A glutamine on a helix of the target, the CI repressor from Gluconacetobacter, stood out because both CDR1 and CDR3 of the starting nanobody touched it. All structures and outcomes here came from computational prediction and assessment of the interface, not from measurement.

Target sequence (possibly a single domain): MDVSSIIKRAGGVVAVARAINRHPSTISGWRRVPAEVAVDVAQLAGLEPSDIRPDVFRDPKSLAHGEIAA

Starting nanobody: QVQLQESGGGLEQAGDSLRLSCAASGLRFGLIAMGWFRQAPGKEREFVAYINLLLDTIYYTNSVKGRFTISRDNAKNTVYLQMNSLKPEDTAVYYCARGYAGGDPYDEDDYNYWGQGTQVTVSS

Modelled complex:
Amino acid sequence: MDVSSIIKRAGGVVAVARAINRHPSTISGWRRVPAEVAVDVAQLAGLEPSDIRPDVFRDPKSLAHGEIAA
Amino acid sequence: QVQLQESGGGLEQAGDSLRLSCAASGLRFGLIAMGWFRQAPGKEREFVAYINLLLDTIYYTNSVKGRFTISRDNAKNTVYLQMNSLKPEDTAVYYCARGYAGGDPYDEDDYNYWGQGTQVTVSS
């Protein structure tokens, strides 16, 4: 799912900017959702963080076997 | 995971009032976009009320406008549906649901978490 679709699901650029305390121009300039706000944006968009940043967050389903200890 | 728990359903007489509660847990933004739906026996589930705190919007289906009020309590992480001037036509299982902030309030497919439902029965 591309970043513009994620932002639309999360309520649009202005709404996301308000929710995570950023300028709208920061949101509109994203090439991908930054890892530091991926959990918050995922909650707004009705997604898992792994749907947005799979390079940072593991899919809970992929942890069925071989669970990783911290 | 978001968990939603409805409560407050029961048997009422026409003209009475009832308040439904929906407690949400597990998320910072769990209450941002919340809706109430209802399903009467043999009918499709229908939209009742919606609140979006990020977009500052509240919607009601026409048949409940002026009688039902959706609200929330931030301290209790709970959304309420105050149901006044109840009619027999309000008899249904009421569900609370959590949607994504940019979703269509009327589209059930835009809600990703649902409560188990609470029965409301209104006798004439």

Numbering ran sequentially along each chain, without an antibody scheme, and that glutamine was Gln43. Every mutation was made in the binder and compared with the parent sequence, meaning the best design up to that point.

## Candidate 1: p.Tyr100Trp

Tyr100 in CDR3 lay against target Arg9 and Ala45. Relative to the parent sequence, p.Tyr100Trp was predicted to favor complex formation, and it was kept. Tryptophan held both contacts and reached target Gly46, probably because its larger ring covered more surface. Contacts also shifted elsewhere, with binder Arg98 losing its hydrogen bond to the target's Gln43 backbone.

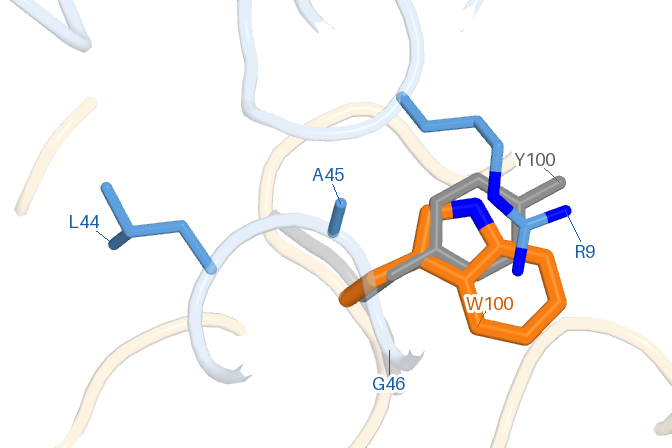
The p.Tyr100Trp mutation beside Arg9, Leu44, Ala45 and Gly46, with the old side chain gray, the new one orange and target residues blue. Dashes in these pictures mark polar contacts in a single prediction; the description keeps to bonds found in a majority of the models.

## Candidate 2: p.Arg28Lys

Arg28 in CDR1 formed a salt bridge with target Asp40, touched Val39 and Gln43, and hydrogen-bonded to Gln43 through its own backbone. As far as predicted binding went, p.Arg28Lys was about neutral, so arginine stayed. Lysine preserved the salt bridge and hydrogen bond while packing against Asp40 instead, suggesting that either positive side chain could serve.

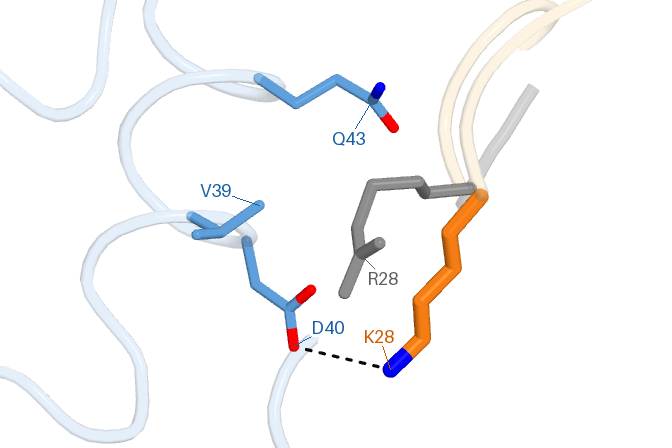
The p.Arg28Lys mutation with target Val39, Asp40 and Gln43.

## Candidate 3: p.Gly103His

Gly103 in CDR3 only grazed target Arg9. Its replacement, p.Gly103His, greatly worsened modelled binding and was dropped. No reliable pose emerged, so contacts could not explain the result, though the loop may have needed glycine's backbone freedom.

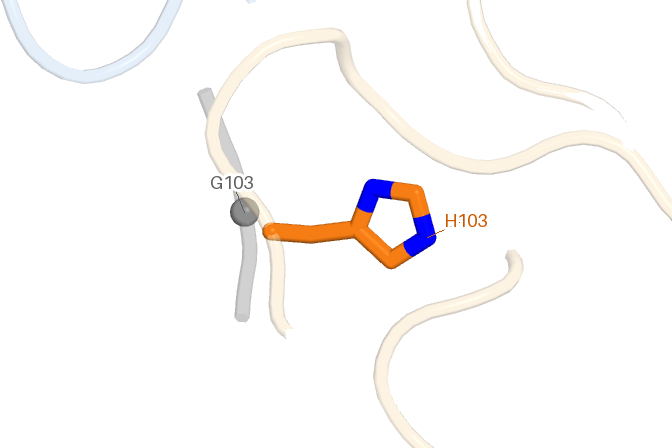
The p.Gly103His mutation, with no target residue near enough to draw.

## Candidate 4: p.Trp100Arg

Trp100 rested on target Arg9, Ala45 and Gly46. Placing p.Trp100Arg in this part of CDR3 disfavored predicted binding, and tryptophan remained. Arginine still touched Arg9 and Ala45 and hydrogen-bonded to the Arg9 backbone, but lost Gly46. That loss, plus a positive charge close to Arg9's own, probably outweighed the new bond.

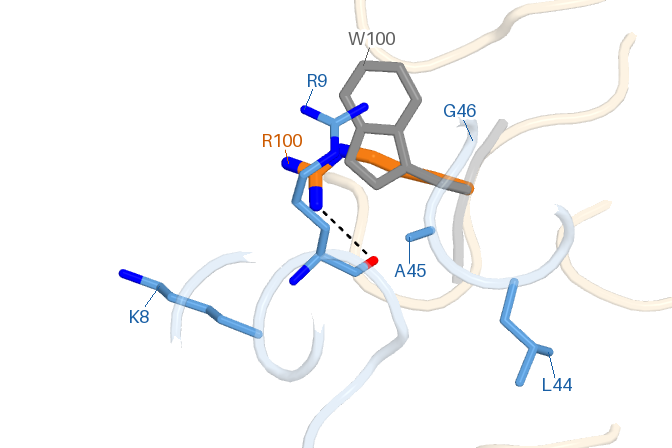
The p.Trp100Arg mutation with target Lys8, Arg9, Leu44, Ala45 and Gly46.

## Candidate 5: p.Leu54Phe

Leu54 in CDR2 contacted target Ala15, Arg18 and Ala19, and its backbone hydrogen-bonded to Arg18. The expected effect of p.Leu54Phe on affinity was strongly detrimental, and it was discarded. The complex could not be modelled with confidence; perhaps the rigid ring was too bulky to sit against this helix.

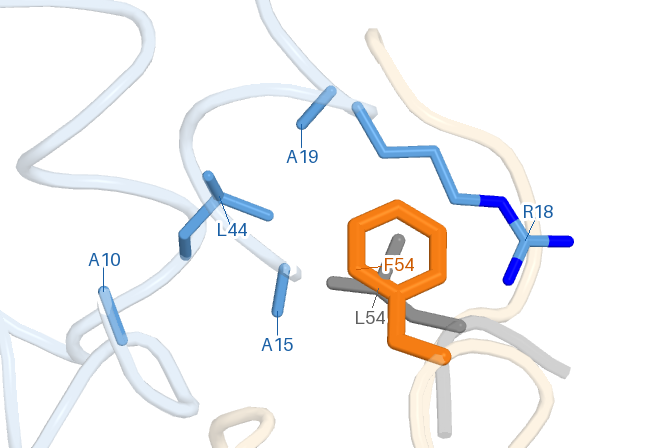
The p.Leu54Phe mutation with target Ala10, Ala15, Arg18, Ala19 and Leu44.

## Candidate 6: p.Ala101Ile

Ala101 in CDR3 touched target Ala10 and shared a backbone-to-backbone hydrogen bond with Leu44. Under p.Ala101Ile, predicted binding was better, and the mutation joined the parent sequence. Isoleucine kept those interactions and added packing against target Gly11 and Leu44, apparently filling nonpolar space that a methyl group left open. Binder Arg98 also regained its bond to the Gln43 backbone.

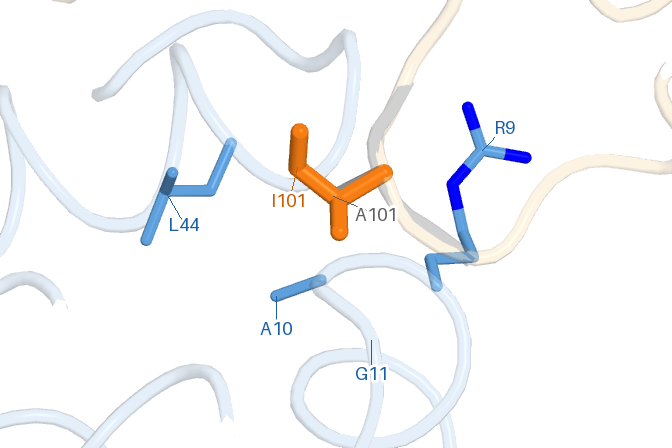
The p.Ala101Ile mutation with target Arg9, Ala10, Gly11 and Leu44.

## Candidate 7: p.Leu54Val

Leu54 still lay across target Ala15, Arg18 and Ala19. Compared with the parent sequence, p.Leu54Val seemed to favor the modelled complex, and it was carried forward. Valine stopped packing against Arg18 but kept the backbone hydrogen bond to it and both alanine contacts.

CDR1 changed too: binder Leu31 gained contacts with target Ala19, Asp40 and Gln43, while binder Phe29 lost Ala19, Asp40 and its hydrogen bond to Gln43. The shorter side chain may have let the neighboring loop settle more snugly.

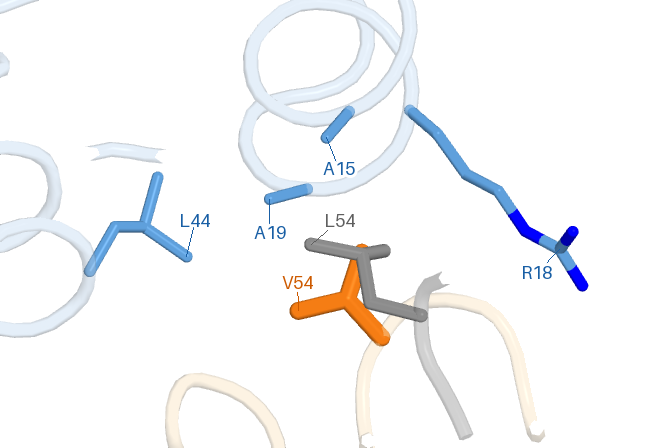
The p.Leu54Val mutation with target Ala15, Arg18, Ala19 and Leu44.

## Candidate 8: p.Leu31Ile

Leu31 in CDR1 now nestled among target Ala19, Asp40, Gln43 and Leu44. For predicted binding, p.Leu31Ile was severely detrimental, so leucine stayed. No trustworthy pose was found. Since the two residues are equally large and similarly hydrophobic, shape was the likely problem, with isoleucine branching closer to the backbone.

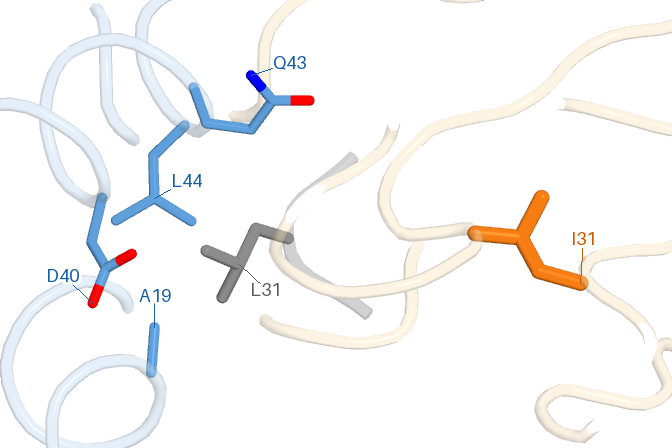
The p.Leu31Ile variant laid onto the parent sequence's pose, with target Ala19, Asp40, Gln43 and Leu44.

## Candidate 9: p.Leu55Ile

Leu55 in CDR2 leaned on target Ala15. The mutation here, p.Leu55Ile, tended to worsen computed binding and was not kept. Isoleucine touched Arg18 instead, presumably a poorer partner for a hydrophobic side chain than the alanine.

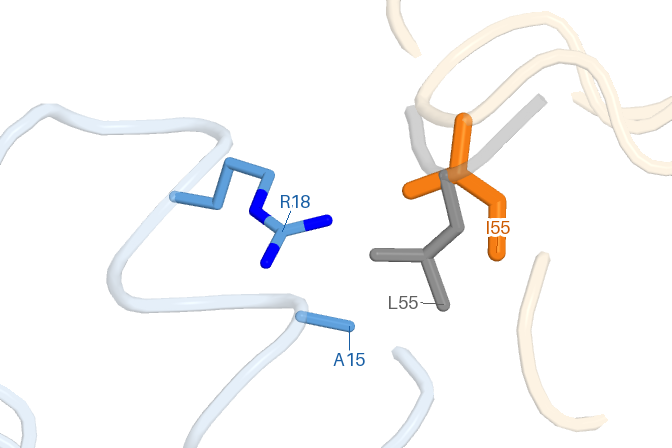
The p.Leu55Ile mutation with target Ala15 and Arg18.

## Candidate 10: p.Arg98Gly

Arg98 in CDR3 donated a hydrogen bond to the backbone of target Gln43. At this position, p.Arg98Gly strongly disfavored predicted binding and was rejected. Glycine made no lasting target contact, and binder Arg28 and Leu31 both lost their packing against Gln43. Arginine may therefore have helped seat CDR1 as well as supplying its own bond.

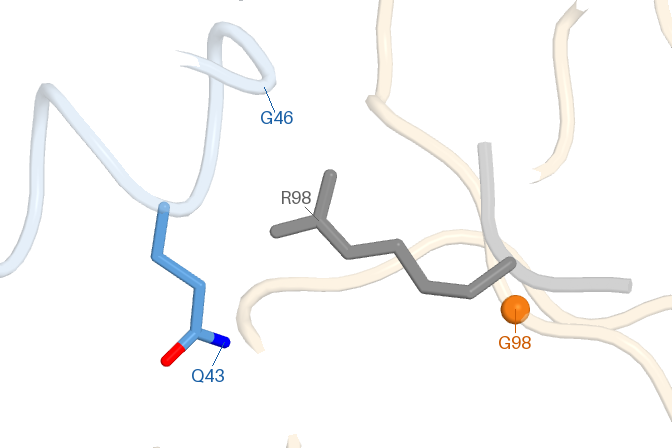
The p.Arg98Gly mutation with target Gln43 and Gly46.

## Candidate 11: p.Leu31Lys

Leu31 was in contact with target Ala19, Asp40, Gln43 and Leu44. The predicted effect of p.Leu31Lys on affinity was detrimental, leaving the parent sequence unchanged. Lysine touched Asp40 and Leu44 and hydrogen-bonded to the Ala19 backbone, but formed no salt bridge and lost the packing against Ala19 and Gln43. Its flexible chain seemed to be accommodated more easily than isoleucine, yet to fill the space less well than leucine.

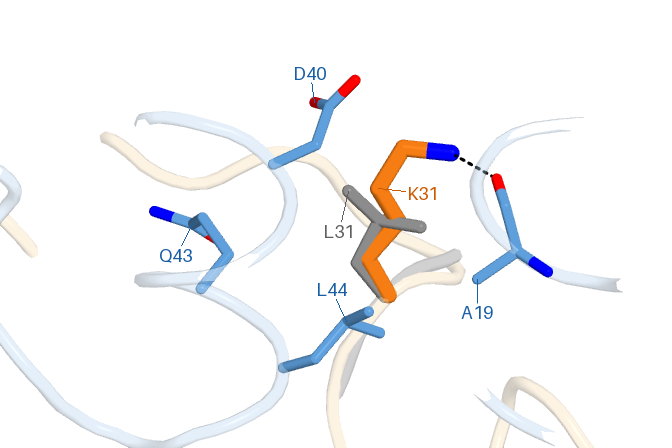
The p.Leu31Lys mutation with target Ala19, Asp40, Gln43 and Leu44.

## Candidate 12: p.Arg98Asn

Arg98's link to the target was its hydrogen bond to the Gln43 backbone. Under p.Arg98Asn, modelled binding was far worse, and arginine was retained. The pose was too uncertain to interpret. Asparagine can donate hydrogen bonds, but it may have lacked the reach, and like glycine it removed the charge.

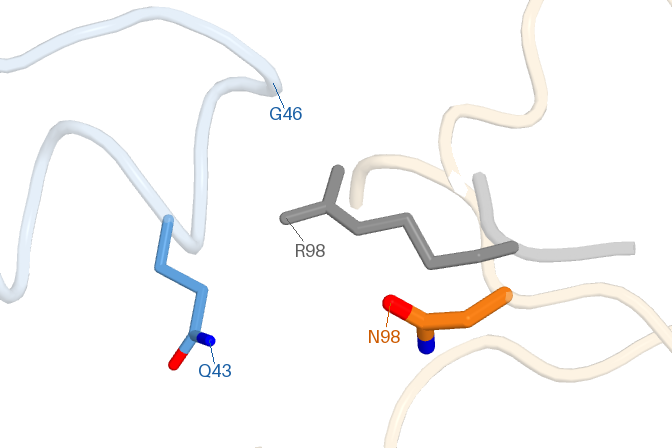
The p.Arg98Asn mutation with target Gln43 and Gly46.

## Candidate 13: p.Trp100Tyr

Trp100 covered target Arg9, Ala45 and Gly46. Relative to the parent sequence, the reversion p.Trp100Tyr was predicted to disfavor complex formation, and it was set aside. Tyrosine kept Arg9 and Ala45 but missed Gly46, supporting the idea that the larger ring's coverage mattered.

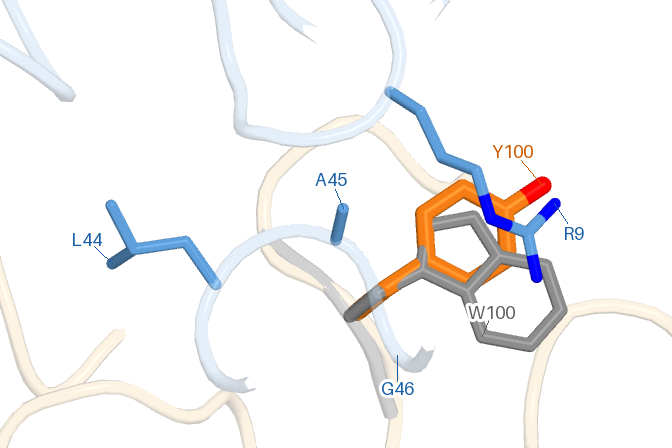
The p.Trp100Tyr mutation with target Arg9, Leu44, Ala45 and Gly46.

## Candidate 14: p.Trp100Val

The starting point was again Trp100 on target Arg9, Ala45 and Gly46. In terms of expected binding, p.Trp100Val was highly detrimental and was dropped. The prediction gave no dependable pose. Valine was probably too short to span this patch, despite being hydrophobic.

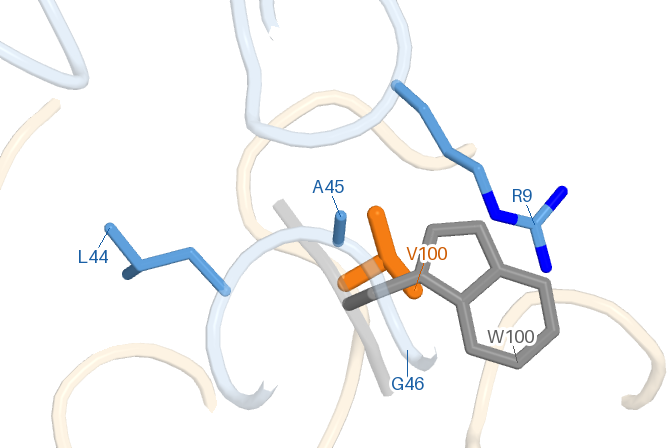
The p.Trp100Val mutation with target Arg9, Leu44, Ala45 and Gly46.

## Candidate 15: p.Ile101Ala

Ile101 packed against target Ala10, Gly11 and Leu44, with a main-chain hydrogen bond to Leu44. Its reversion, p.Ile101Ala, sharply worsened predicted binding, so isoleucine stayed. Alanine kept only Ala10 and the hydrogen bond. Binder Phe29 also reclaimed target Ala19 and Asp40 from Leu31, suggesting that the CDR1 arrangement seen with Val54 depended on Ile101 too.

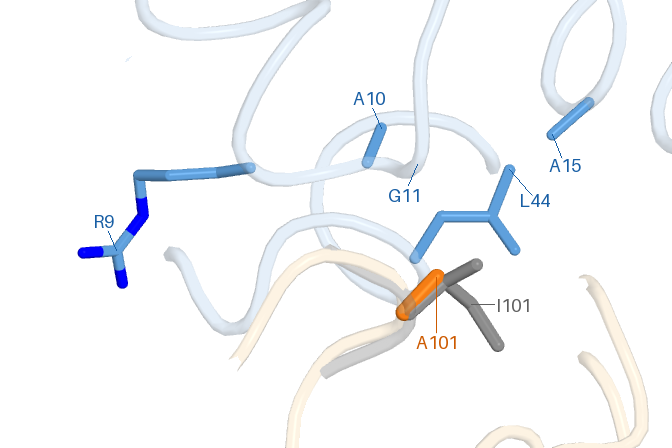
The p.Ile101Ala mutation with target Arg9, Ala10, Gly11, Ala15 and Leu44.

## Candidate 16: p.Asn112Thr

Asn112 in CDR3 hydrogen-bonded to the backbone of target Gly46. Introducing p.Asn112Thr strongly disfavored computed binding, and asparagine remained. Threonine had no stable target contact, probably because its hydroxyl could not reach as far as the amide. Binder Leu31 also lost touch with target Gln43.

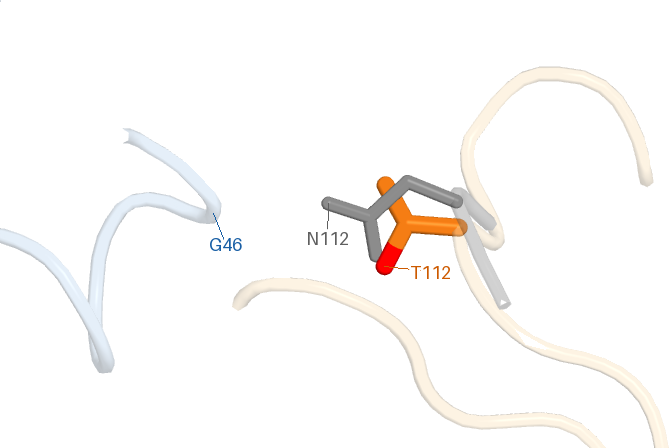
The p.Asn112Thr mutation with target Gly46.

## The overall best design

Candidate 7 was the best, combining p.Tyr100Trp, p.Ala101Ile and p.Leu54Val. It was predicted to bind far better than the starting nanobody, with a confidently modelled interface.

Final sequence: QVQLQESGGGLEQAGDSLRLSCAASGLRFGLIAMGWFRQAPGKEREFVAYINLVLDTIYYTNSVKGRFTISRDNAKNTVYLQMNSLKPEDTAVYYCARGWIGGDPYDEDDYNYWGQGTQVTVSS

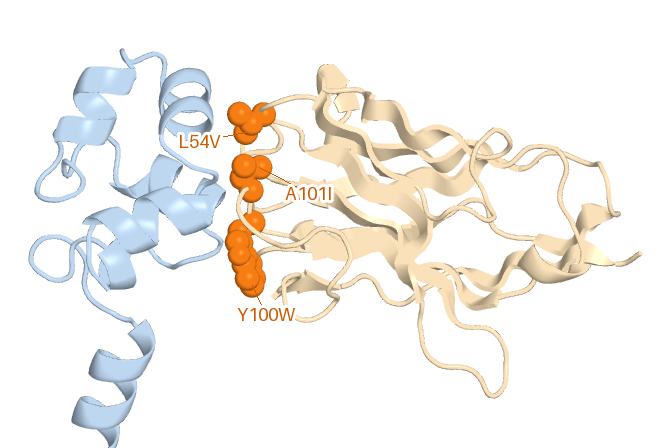
The whole final complex, with the target pale blue, the binder pale orange and side chains that differ from the start as orange spheres.

## What the predictions favored

The target rewarded well-fitted hydrophobic side chains. In CDR3, the predictions favored a broad aromatic ring, Trp100, over target Arg9, Ala45 and Gly46, and a substantial aliphatic residue, Ile101, against Ala10, Gly11 and Leu44. In CDR2 they preferred compact Val54 on target Ala15 and Ala19, with Leu55 alongside. In CDR1 they preferred Leu31 among target Ala19, Asp40, Gln43 and Leu44.

The favored polar contacts were mostly with the target's backbone: binder Arg98 to Gln43, Asn112 to Gly46, and the main chain of Ile101 and Gly102 to Leu44 and Arg9, respectively. Arginine or lysine at binder position 28 paired about equally well with target Asp40.

The changes to avoid, according to the predictions, were a positive charge or smaller side chain at binder position 100, alanine at 101, phenylalanine at 54, histidine at 103, lysine at 31, and shorter residues at 98 or 112. Even the conservative swap of leucine for isoleucine fared worse at both 31 and 55.